The target is a NUDIX hydrolase with this sequence: MKKIYEGKYITLTSELIGSNVYERALLMPSVQVIPVVDGRILMIKEHRKEEGCSRWKFVSGFLDKGLSAEQTAQEELMEEAGFSAGRLEVFHNHDPKHTFIIPITYFLAYDLKEDRKPNPDGDIVEEVKYFSIDELYQRLLDGEFDFLHEASVILKLYRDRKKFNL

The starting design is an 88-residue minibinder: MYFFFFDEDYEELVELLLEVVEEAKKVEEMIKLISKFLKLFSNFFSPDSVREIVEKILEILPKKFNPDDPDFKEIVEEMFQILLKSFR

Structure prediction before any mutation:
Amino acid sequence: MKKIYEGKYITLTSELIGSNVYERALLMPSVQVIPVVDGRILMIKEHRKEEGCSRWKFVSGFLDKGLSAEQTAQEELMEEAGFSAGRLEVFHNHDPKHTFIIPITYFLAYDLKEDRKPNPDGDIVEEVKYFSIDELYQRLLDGEFDFLHEASVILKLYRDRKKFNL
Amino acid sequence: MYFFFFDEDYEELVELLLEVVEEAKKVEEMIKLISKFLKLFSNFFSPDSVREIVEKILEILPKKFNPDDPDFKEIVEEMFQILLKSFR
Repeated sequence: MKKIYEGKYITLTSELIGSNVYERALLMPSVQVIPVVDGRILMIKEHRKEEGCSRWKFVSGFLDKGLSAEQTAQEELMEEAGFSAGRLEVFHNHDPKHTFIIPITYFLAYDLKEDRKPNPDGDIVEEVKYFSIDELYQRLLDGEFDFLHEASVILKLYRDRKKFNL
Repeated sequence: MYFFFFDEDYEELVELLLEVVEEAKKVEEMIKLISKFLKLFSNFFSPDSVREIVEKILEILPKKFNPDDPDFKEIVEEMFQILLKSFR
């Protein structure tokens, strides 16, 4: 395996396997946090400077500070939503070994307490709101959630909604 | 422009999609769901991968739909349009 480029967020590699050259892009590992309170899911509305618009999303962040995935999930939840979680559970761990390697650890977050940290990124969180899974699913059907991994999480939560008491 | 190659996550996601489609109670819901995810697939996967996904869905749909259902035709037509865009 040969690193062609190594930036802060993206590493490009080349590997000869048999007679074929395989190029891969590895994204910095990240977390997504799915807070659950009384059968509802907390989302944040974030203004995206690069996109020029605001959209609903899960709390998320890169593992860019040398913290564990669990520690990063807590920090991002405090920064973006103003809560800490009494309990974090891994909901899904996405670590594919393909051309695009986008490692994401998904946490369900329970027992939220108000606990805010400064939000150092450049994006502004405009609103925090609790949604039923049925509402998120309807929004998905109506065209919201344009990232594949984001849409797939909502679809998975909808399929398993009875399991998670949503 | 960056190309994804076929991987296990795409197959798992297609299986999840079809499970939710089977649970849906209205054909309109099925149409919106399939259309939403085919659009997402076309934005992130190669045209060859999107064609393979559409072919897999087309193999399964007749087993789950009454072929005489008027809305079945709409689903098939929408999938065909996505395939046409993938070849431009």

The site centres on a helical stretch of the target, where Tyr137, Leu140, Leu141, Leu148, Ala151 and Leu155 offer a hydrophobic surface bordered by Asp142, Asp146, Lys156 and Arg159. The binder lays its first two helices against it, while its N-terminal loop lies near the target's His94 and His98. All structures and effects described here are model predictions, untested by experiment. Each variant is compared with the parent, the best design so far.

What happens when Asp7 goes to Asn and Lys32 to Arg? Asp7 rests on target His98, while Lys32 lies against target Leu141 and pairs with Asp142. Predicted binding is about the same, so the starting design remains the parent. Asn7 makes a backbone hydrogen bond to His98, and Arg32 keeps the packing and salt bridge, as suits another long, positive side chain.

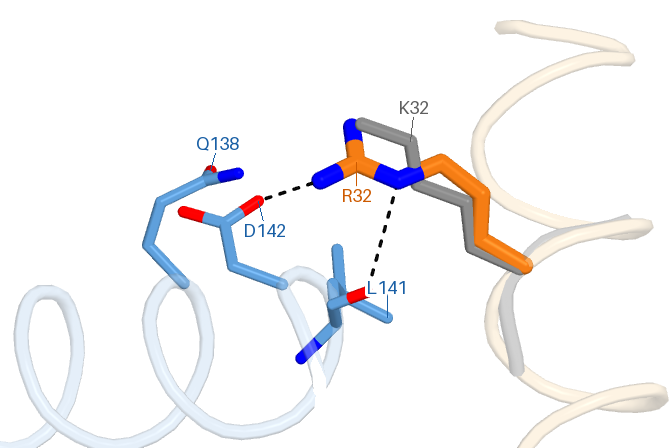
Lys32 to Arg near target Leu141 and Asp142, with the old side chain gray, the new one orange and target residues blue. The close-ups each come from a single predicted structure, whose polar contacts are dashed; the description keeps to bonds found in a majority of the models.

How does the binder take Phe4 to Met with Val20 to Met? Phe4 grazes target Phe100, and Val20, on helix 1, sits against target Tyr137, Leu155 and Tyr158. There is little change in predicted binding. Met4 skims target His94 and Met20 also reaches Arg159, but the binder shifts and its Leu17 leaves target Leu155, perhaps offsetting the gain.

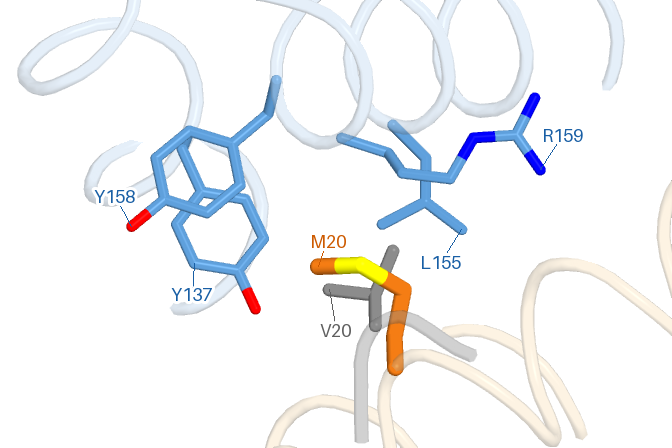
Val20 to Met beside target Tyr137, Leu155, Tyr158 and Arg159.

Suppose Phe4 to Met comes with Asp7 to Tyr? These loop residues brush target Phe100 and lean on His98, respectively. Predicted binding holds level. Met4 finds no lasting partner and Tyr7 only grazes His98, suggesting that neither original contact matters much.

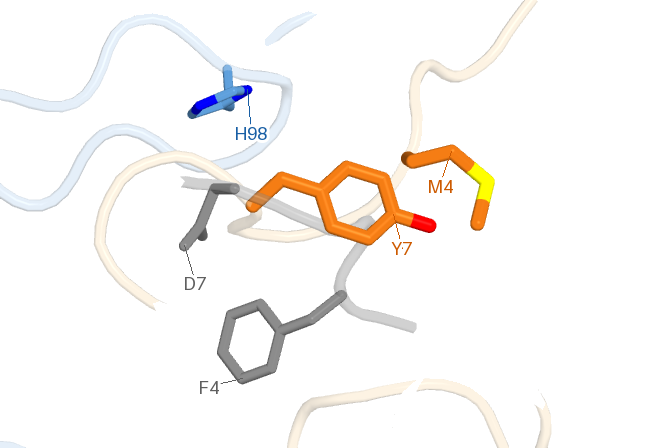
Phe4 to Met and Asp7 to Tyr near target His98, with the old binder overlaid on the new pose.

What about Tyr2 to Phe and Leu13 to Pro? Tyr2 has no steady hold on the target, whereas Leu13, in helix 1, meets target Leu148 and Ser152. The variant is predicted to bind much like the parent. Phe2 stays free and Pro13 just brushes Ser152. Proline usually disrupts helices, but may be tolerated this near the start of one.

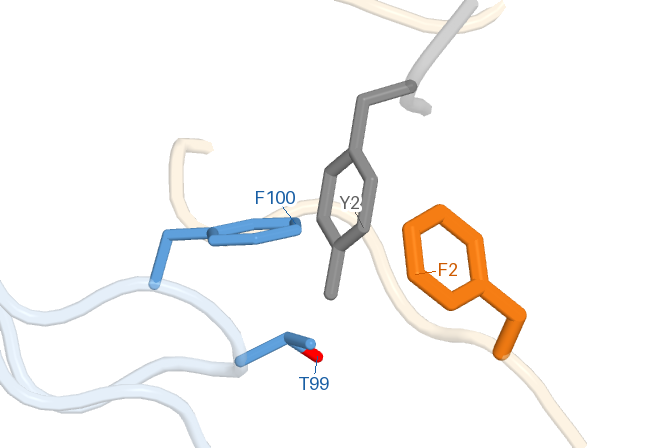
Tyr2 to Phe near target Thr99 and Phe100, with the old binder overlaid on the new pose.

What follows from Leu17 to Ile and Phe37 to Met? Leu17 touches target Leu155, and Phe37, on helix 2, nestles among target Leu140, Leu148, Ala151 and Leu155. Predicted binding hardly moves. Ile17 nearly loses Leu155 and Met37 keeps only Ala151 and Leu155, but binder Leu33 now reaches Leu155 too, possibly compensating.

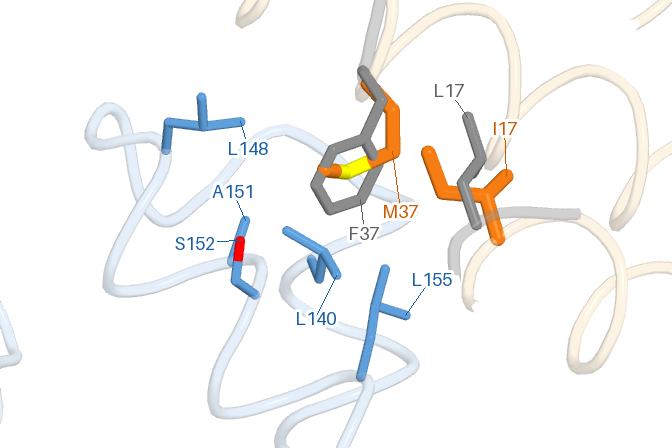
Phe37 to Met and Leu17 to Ile around target Leu140, Leu148, Ala151 and Leu155.

How do Glu19 to Asp and Leu58 to Lys fare? Glu19 lies against target Arg159 in a salt bridge, while Leu58, on helix 3, makes no steady target contact. Predicted binding is stronger, and this variant becomes the parent. Asp19 retains both interactions, binder Val20 now also meets Arg159, and Lys58 stays off the interface. The shorter acid may draw Arg159 closer, but the two mutations' contributions cannot be separated.

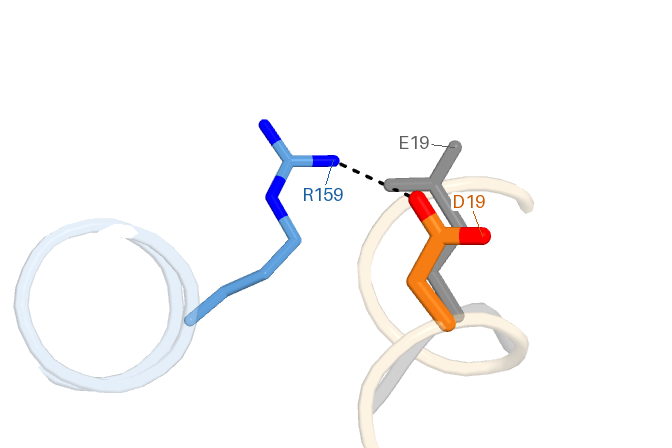
Glu19 to Asp beside target Arg159.

What comes of Asp9 to Leu with Glu29 to Gln? In the new parent Asp9 has no steady partner, and Glu29 rests on target Tyr137 and hydrogen bonds to it. Predicted binding is essentially unchanged, so neither is kept. In a shifted pose, Leu9 meets target His94 and binder Phe5 meets Phe100. Gln29 hydrogen bonds to target Gln138 and lies on Leu141, apparently an even trade.

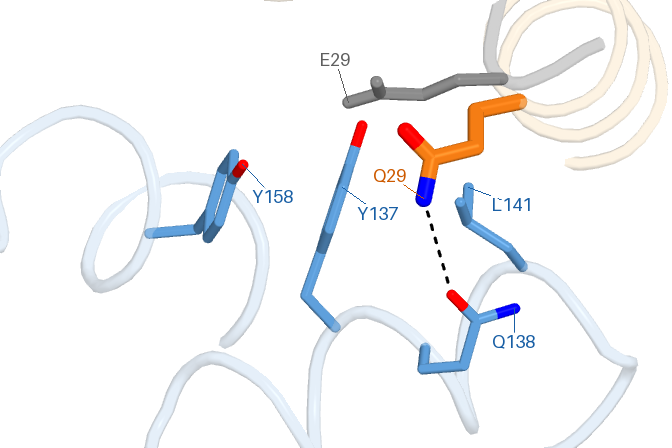
Glu29 to Gln near target Tyr137, Gln138 and Leu141.

And Phe4 to Glu with Phe44 to Met? Phe4 now lightly touches target His94, Pro96, Ile102 and Ile104, while Phe44 covers target Leu148. Again, predicted binding is similar. Glu4 has no steady contact and Met44 still covers Leu148, so a flexible hydrophobic chain seems able to replace that ring.

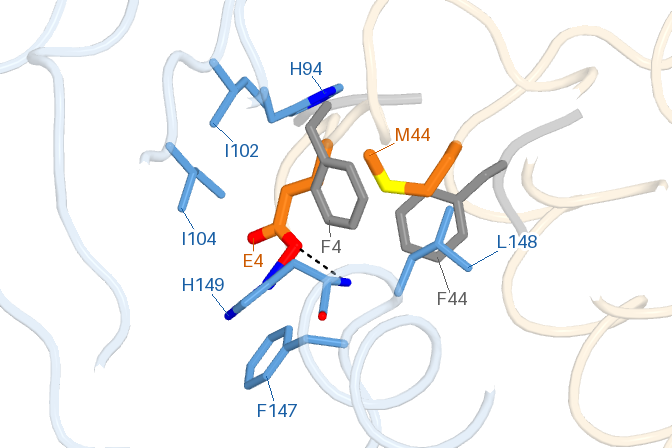
Phe4 to Glu and Phe44 to Met near target His94, Ile102, Ile104 and Leu148.

What if the binder's Glu23 goes to Leu and Phe37 to Asn? Glu23 grazes target Arg161, and Phe37 fills the patch formed by target Leu140, Leu148, Ala151 and Leu155. Predicted binding is far weaker, and the parent stands. No reliable pose emerges, so new contacts cannot be read. A polar amide on a hydrophobic patch could be costly, as could losing an acid near Arg161.

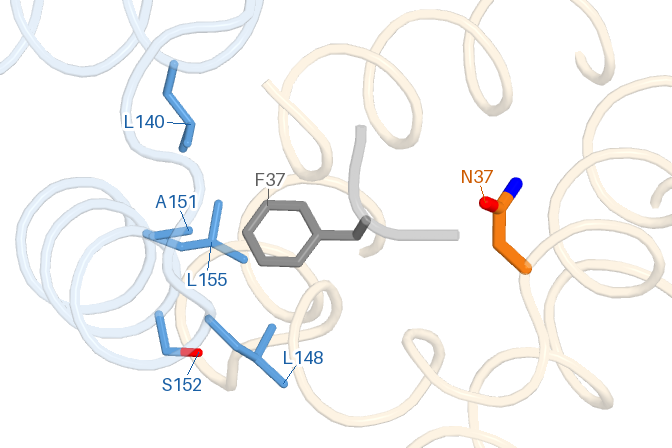
Phe37 to Asn near target Leu140, Leu148, Ala151 and Leu155, with the variant overlaid on the parent's pose.

Where do Phe5 to Gly and Phe6 to Ile lead? Phe5 lies on target Leu148 and His149, and Phe6 skims target Pro96, His98 and Phe100. Predicted binding stays about where it was. Both replacements brush target His94 and His98, and Ile6 also Pro96, so these loop rings appear dispensable.

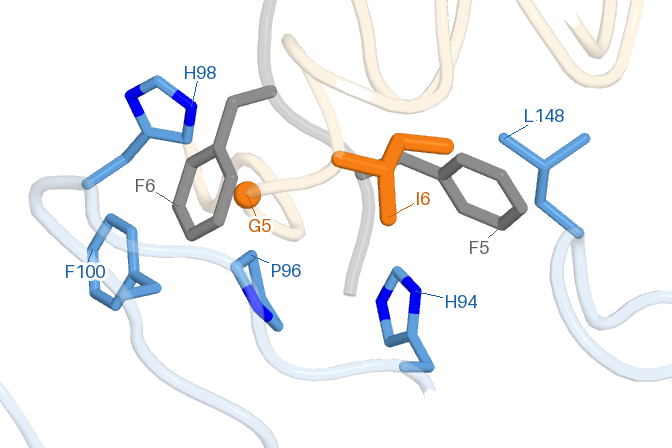
Phe6 to Ile and Phe5 to Gly near target His94, Pro96, His98 and Leu148, with the old binder overlaid on the new pose.

What do Leu33 to Ile and Phe41 to Val do? From helix 2, Leu33 meets target Leu141 and Phe41 meets target Leu148. Predicted binding weakens, and the variant is dropped. Ile33 adds target Leu140 and Leu155, Val41 keeps Leu148, and binder Leu16 gains Ser152. However, the pose shifts, with Phe37 losing target Leu140 and Ala151 and Val20 losing Arg159. Both new side chains branch near the backbone, which helices disfavor, so either might disturb the fit.

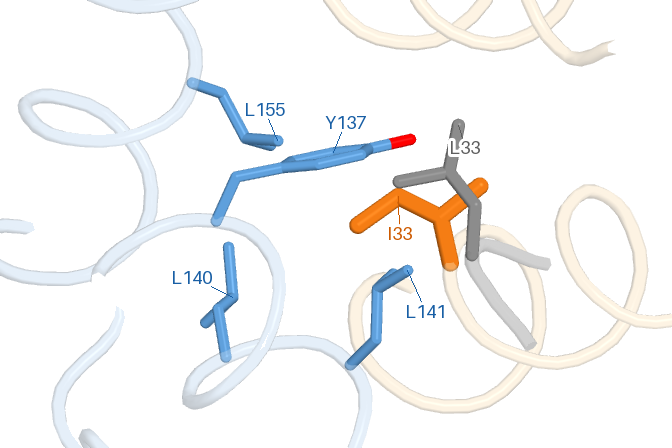
Leu33 to Ile among target Leu140, Leu141 and Leu155.

How about Phe4 to Lys and Lys36 to Ser? Phe4 has only glancing contacts around target Pro96. Lys36 lies along target Leu140, hydrogen bonds to the backbone of Gly143, Glu144 and Phe145, and forms a salt bridge with Asp146. The result is weaker predicted binding, leaving the parent in place. Lys4 rests on Pro96, while Ser36 only hydrogen bonds to the backbone of target Leu141. Since position 4 has tolerated other changes, the likelier cause is serine's lack of reach and charge.

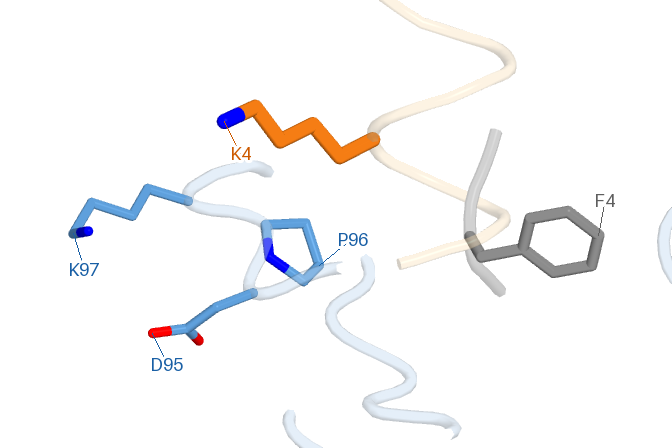
Phe4 to Lys near target Asp95, Pro96 and Lys97, with the old binder overlaid on the new pose.

What is the effect of Phe6 to Lys with Leu40 to Ile? Phe6 skims target Pro96, His98 and Phe100, and Leu40 lies against target Asp146 and Leu148. Predicted binding is comparable to the parent's. The binder shifts, bringing Lys6 and Phe5 onto target His98. Ile40 gives up Asp146 but keeps Leu148, which may be the more useful contact.

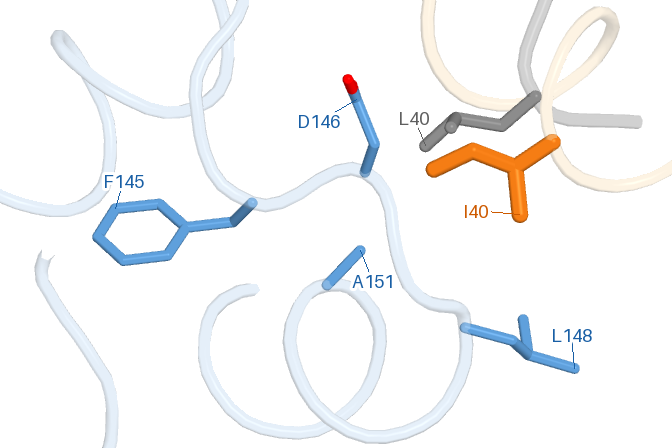
Leu40 to Ile near target Asp146 and Leu148.

Suppose Phe4 goes to Asn and Phe37 to Ser? Phe4 loosely touches the target around Pro96, and Phe37 occupies the hydrophobic patch around target Ala151. This variant has weaker predicted binding and is set aside. Asn4 grazes target His98 and Ser37 only brushes Leu155; binder Phe6 gains target His149 while Val20 loses Arg159. A small polar residue probably leaves the patch underfilled, consistent with the results for Asn and Met at position 37.

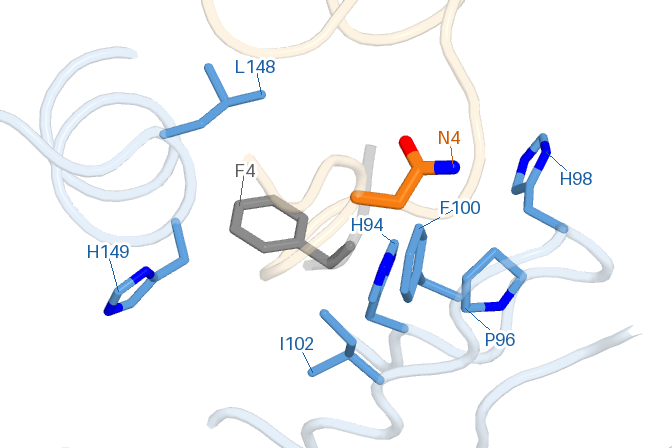
Phe4 to Asn near target His94, Pro96 and His98.

What happens with Phe4 to Ser and Phe6 to Leu? Both rings make light contacts around target Pro96. No clear difference appears in predicted binding. Ser4 hydrogen bonds to the backbone of target Phe100 and Leu6 meets Leu148, so the loop seems to swap partners at little cost or benefit.

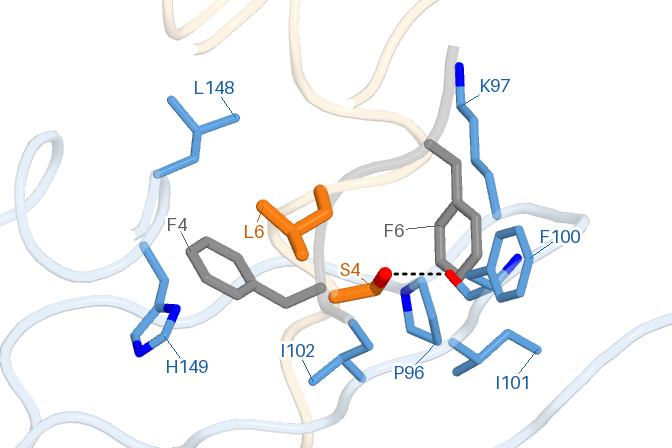
Phe4 to Ser and Phe6 to Leu near target Pro96, Phe100 and Leu148, with the old binder overlaid on the new pose.

How do the binder's Glu23 to Leu and Glu29 to Lys fare? Glu23 just reaches target Arg161, and Glu29 packs and hydrogen bonds with target Tyr137. Predicted binding is much weaker, so the parent stays. The complex has no dependable pose. Both variants carrying Leu23 behave this way, which casts suspicion on it, but it never appears alone, and reversing the charge at position 29 may also hurt.

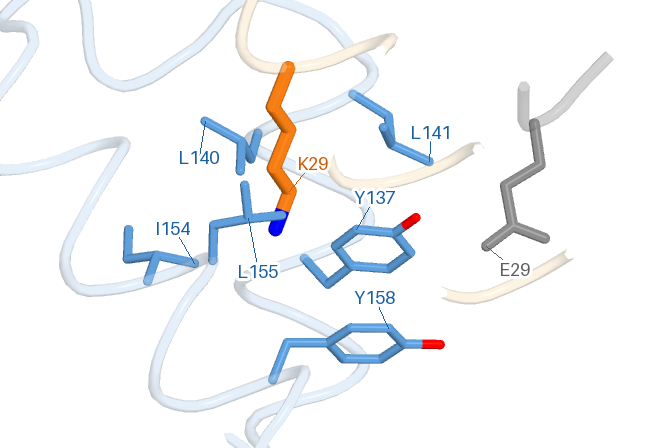
Glu29 to Lys near target Tyr137, Leu141 and Tyr158, with the variant overlaid on the parent's pose.

What about Asp7 to Asn together with Phe37 to Met? Asp7 has no steady contact in this parent, while Phe37 meets target Leu140, Leu148, Ala151 and Leu155. Predicted binding is stronger, and both mutations are kept. In a shifted pose, Asn7 brushes target Pro96, Lys97 and His98, and Met37 holds Ala151 and Leu155. Binder Leu33 gains target Leu155 while Val20 loses Arg159. Each mutation appeared earlier in a neutral pair, so the gain may depend on their combination or the newer parent; the contacts do not explain it.

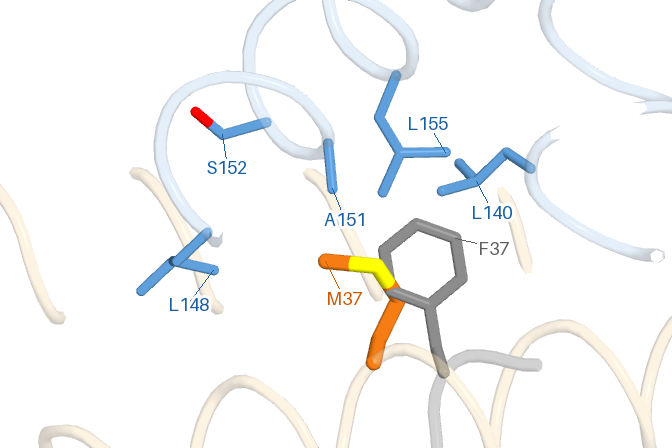
Phe37 to Met among target Leu140, Leu148, Ala151 and Leu155.

That variant is the best overall, with stronger predicted binding than the start and a confidently modelled interface. It carries Asp7 to Asn, Glu19 to Asp, Phe37 to Met and Leu58 to Lys: MYFFFFNEDYEELVELLLDVVEEAKKVEEMIKLISKMLKLFSNFFSPDSVREIVEKIKEILPKKFNPDDPDFKEIVEEMFQILLKSFR

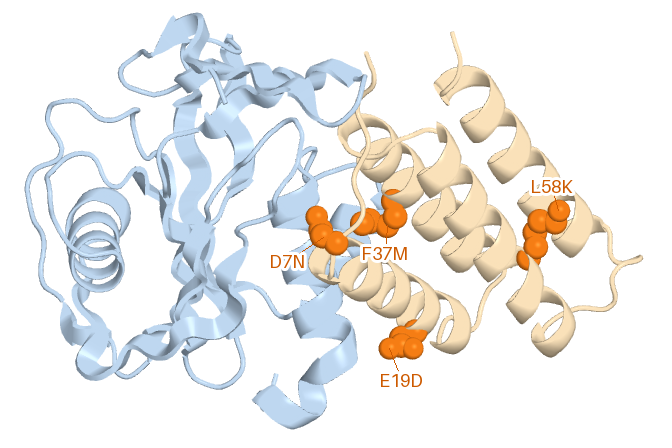
The final complex, with the target pale blue, the binder pale orange and side chains differing from the start as orange spheres.

For this target, the predictions favor a hydrophobic face built from two helices. Binder Leu16, Val20, Leu33 and Met37 gather around target Leu155, while Leu40, Phe41 and Phe44 cover target Leu148. Position 37 appears to need a sizeable nonpolar side chain, Met or Phe.

Around that face, the favored design has complementary charges. Binder Lys36 reaches the target's loop backbone and Asp146, and Lys or Arg at 32 pairs with target Asp142. Binder Glu12, Asp19 and Glu23 pair with target Lys156, Arg159 and Arg161, respectively, while Glu or Gln at 29 supplies a hydrogen bond. The N-terminal loop accepts many side chains.

The predictions argue against small or polar residues at 37, shortening Lys36, Leu at 23, and combining Ile33 with Val41, though each warning comes from paired mutations. Lys at 29 is also suspect.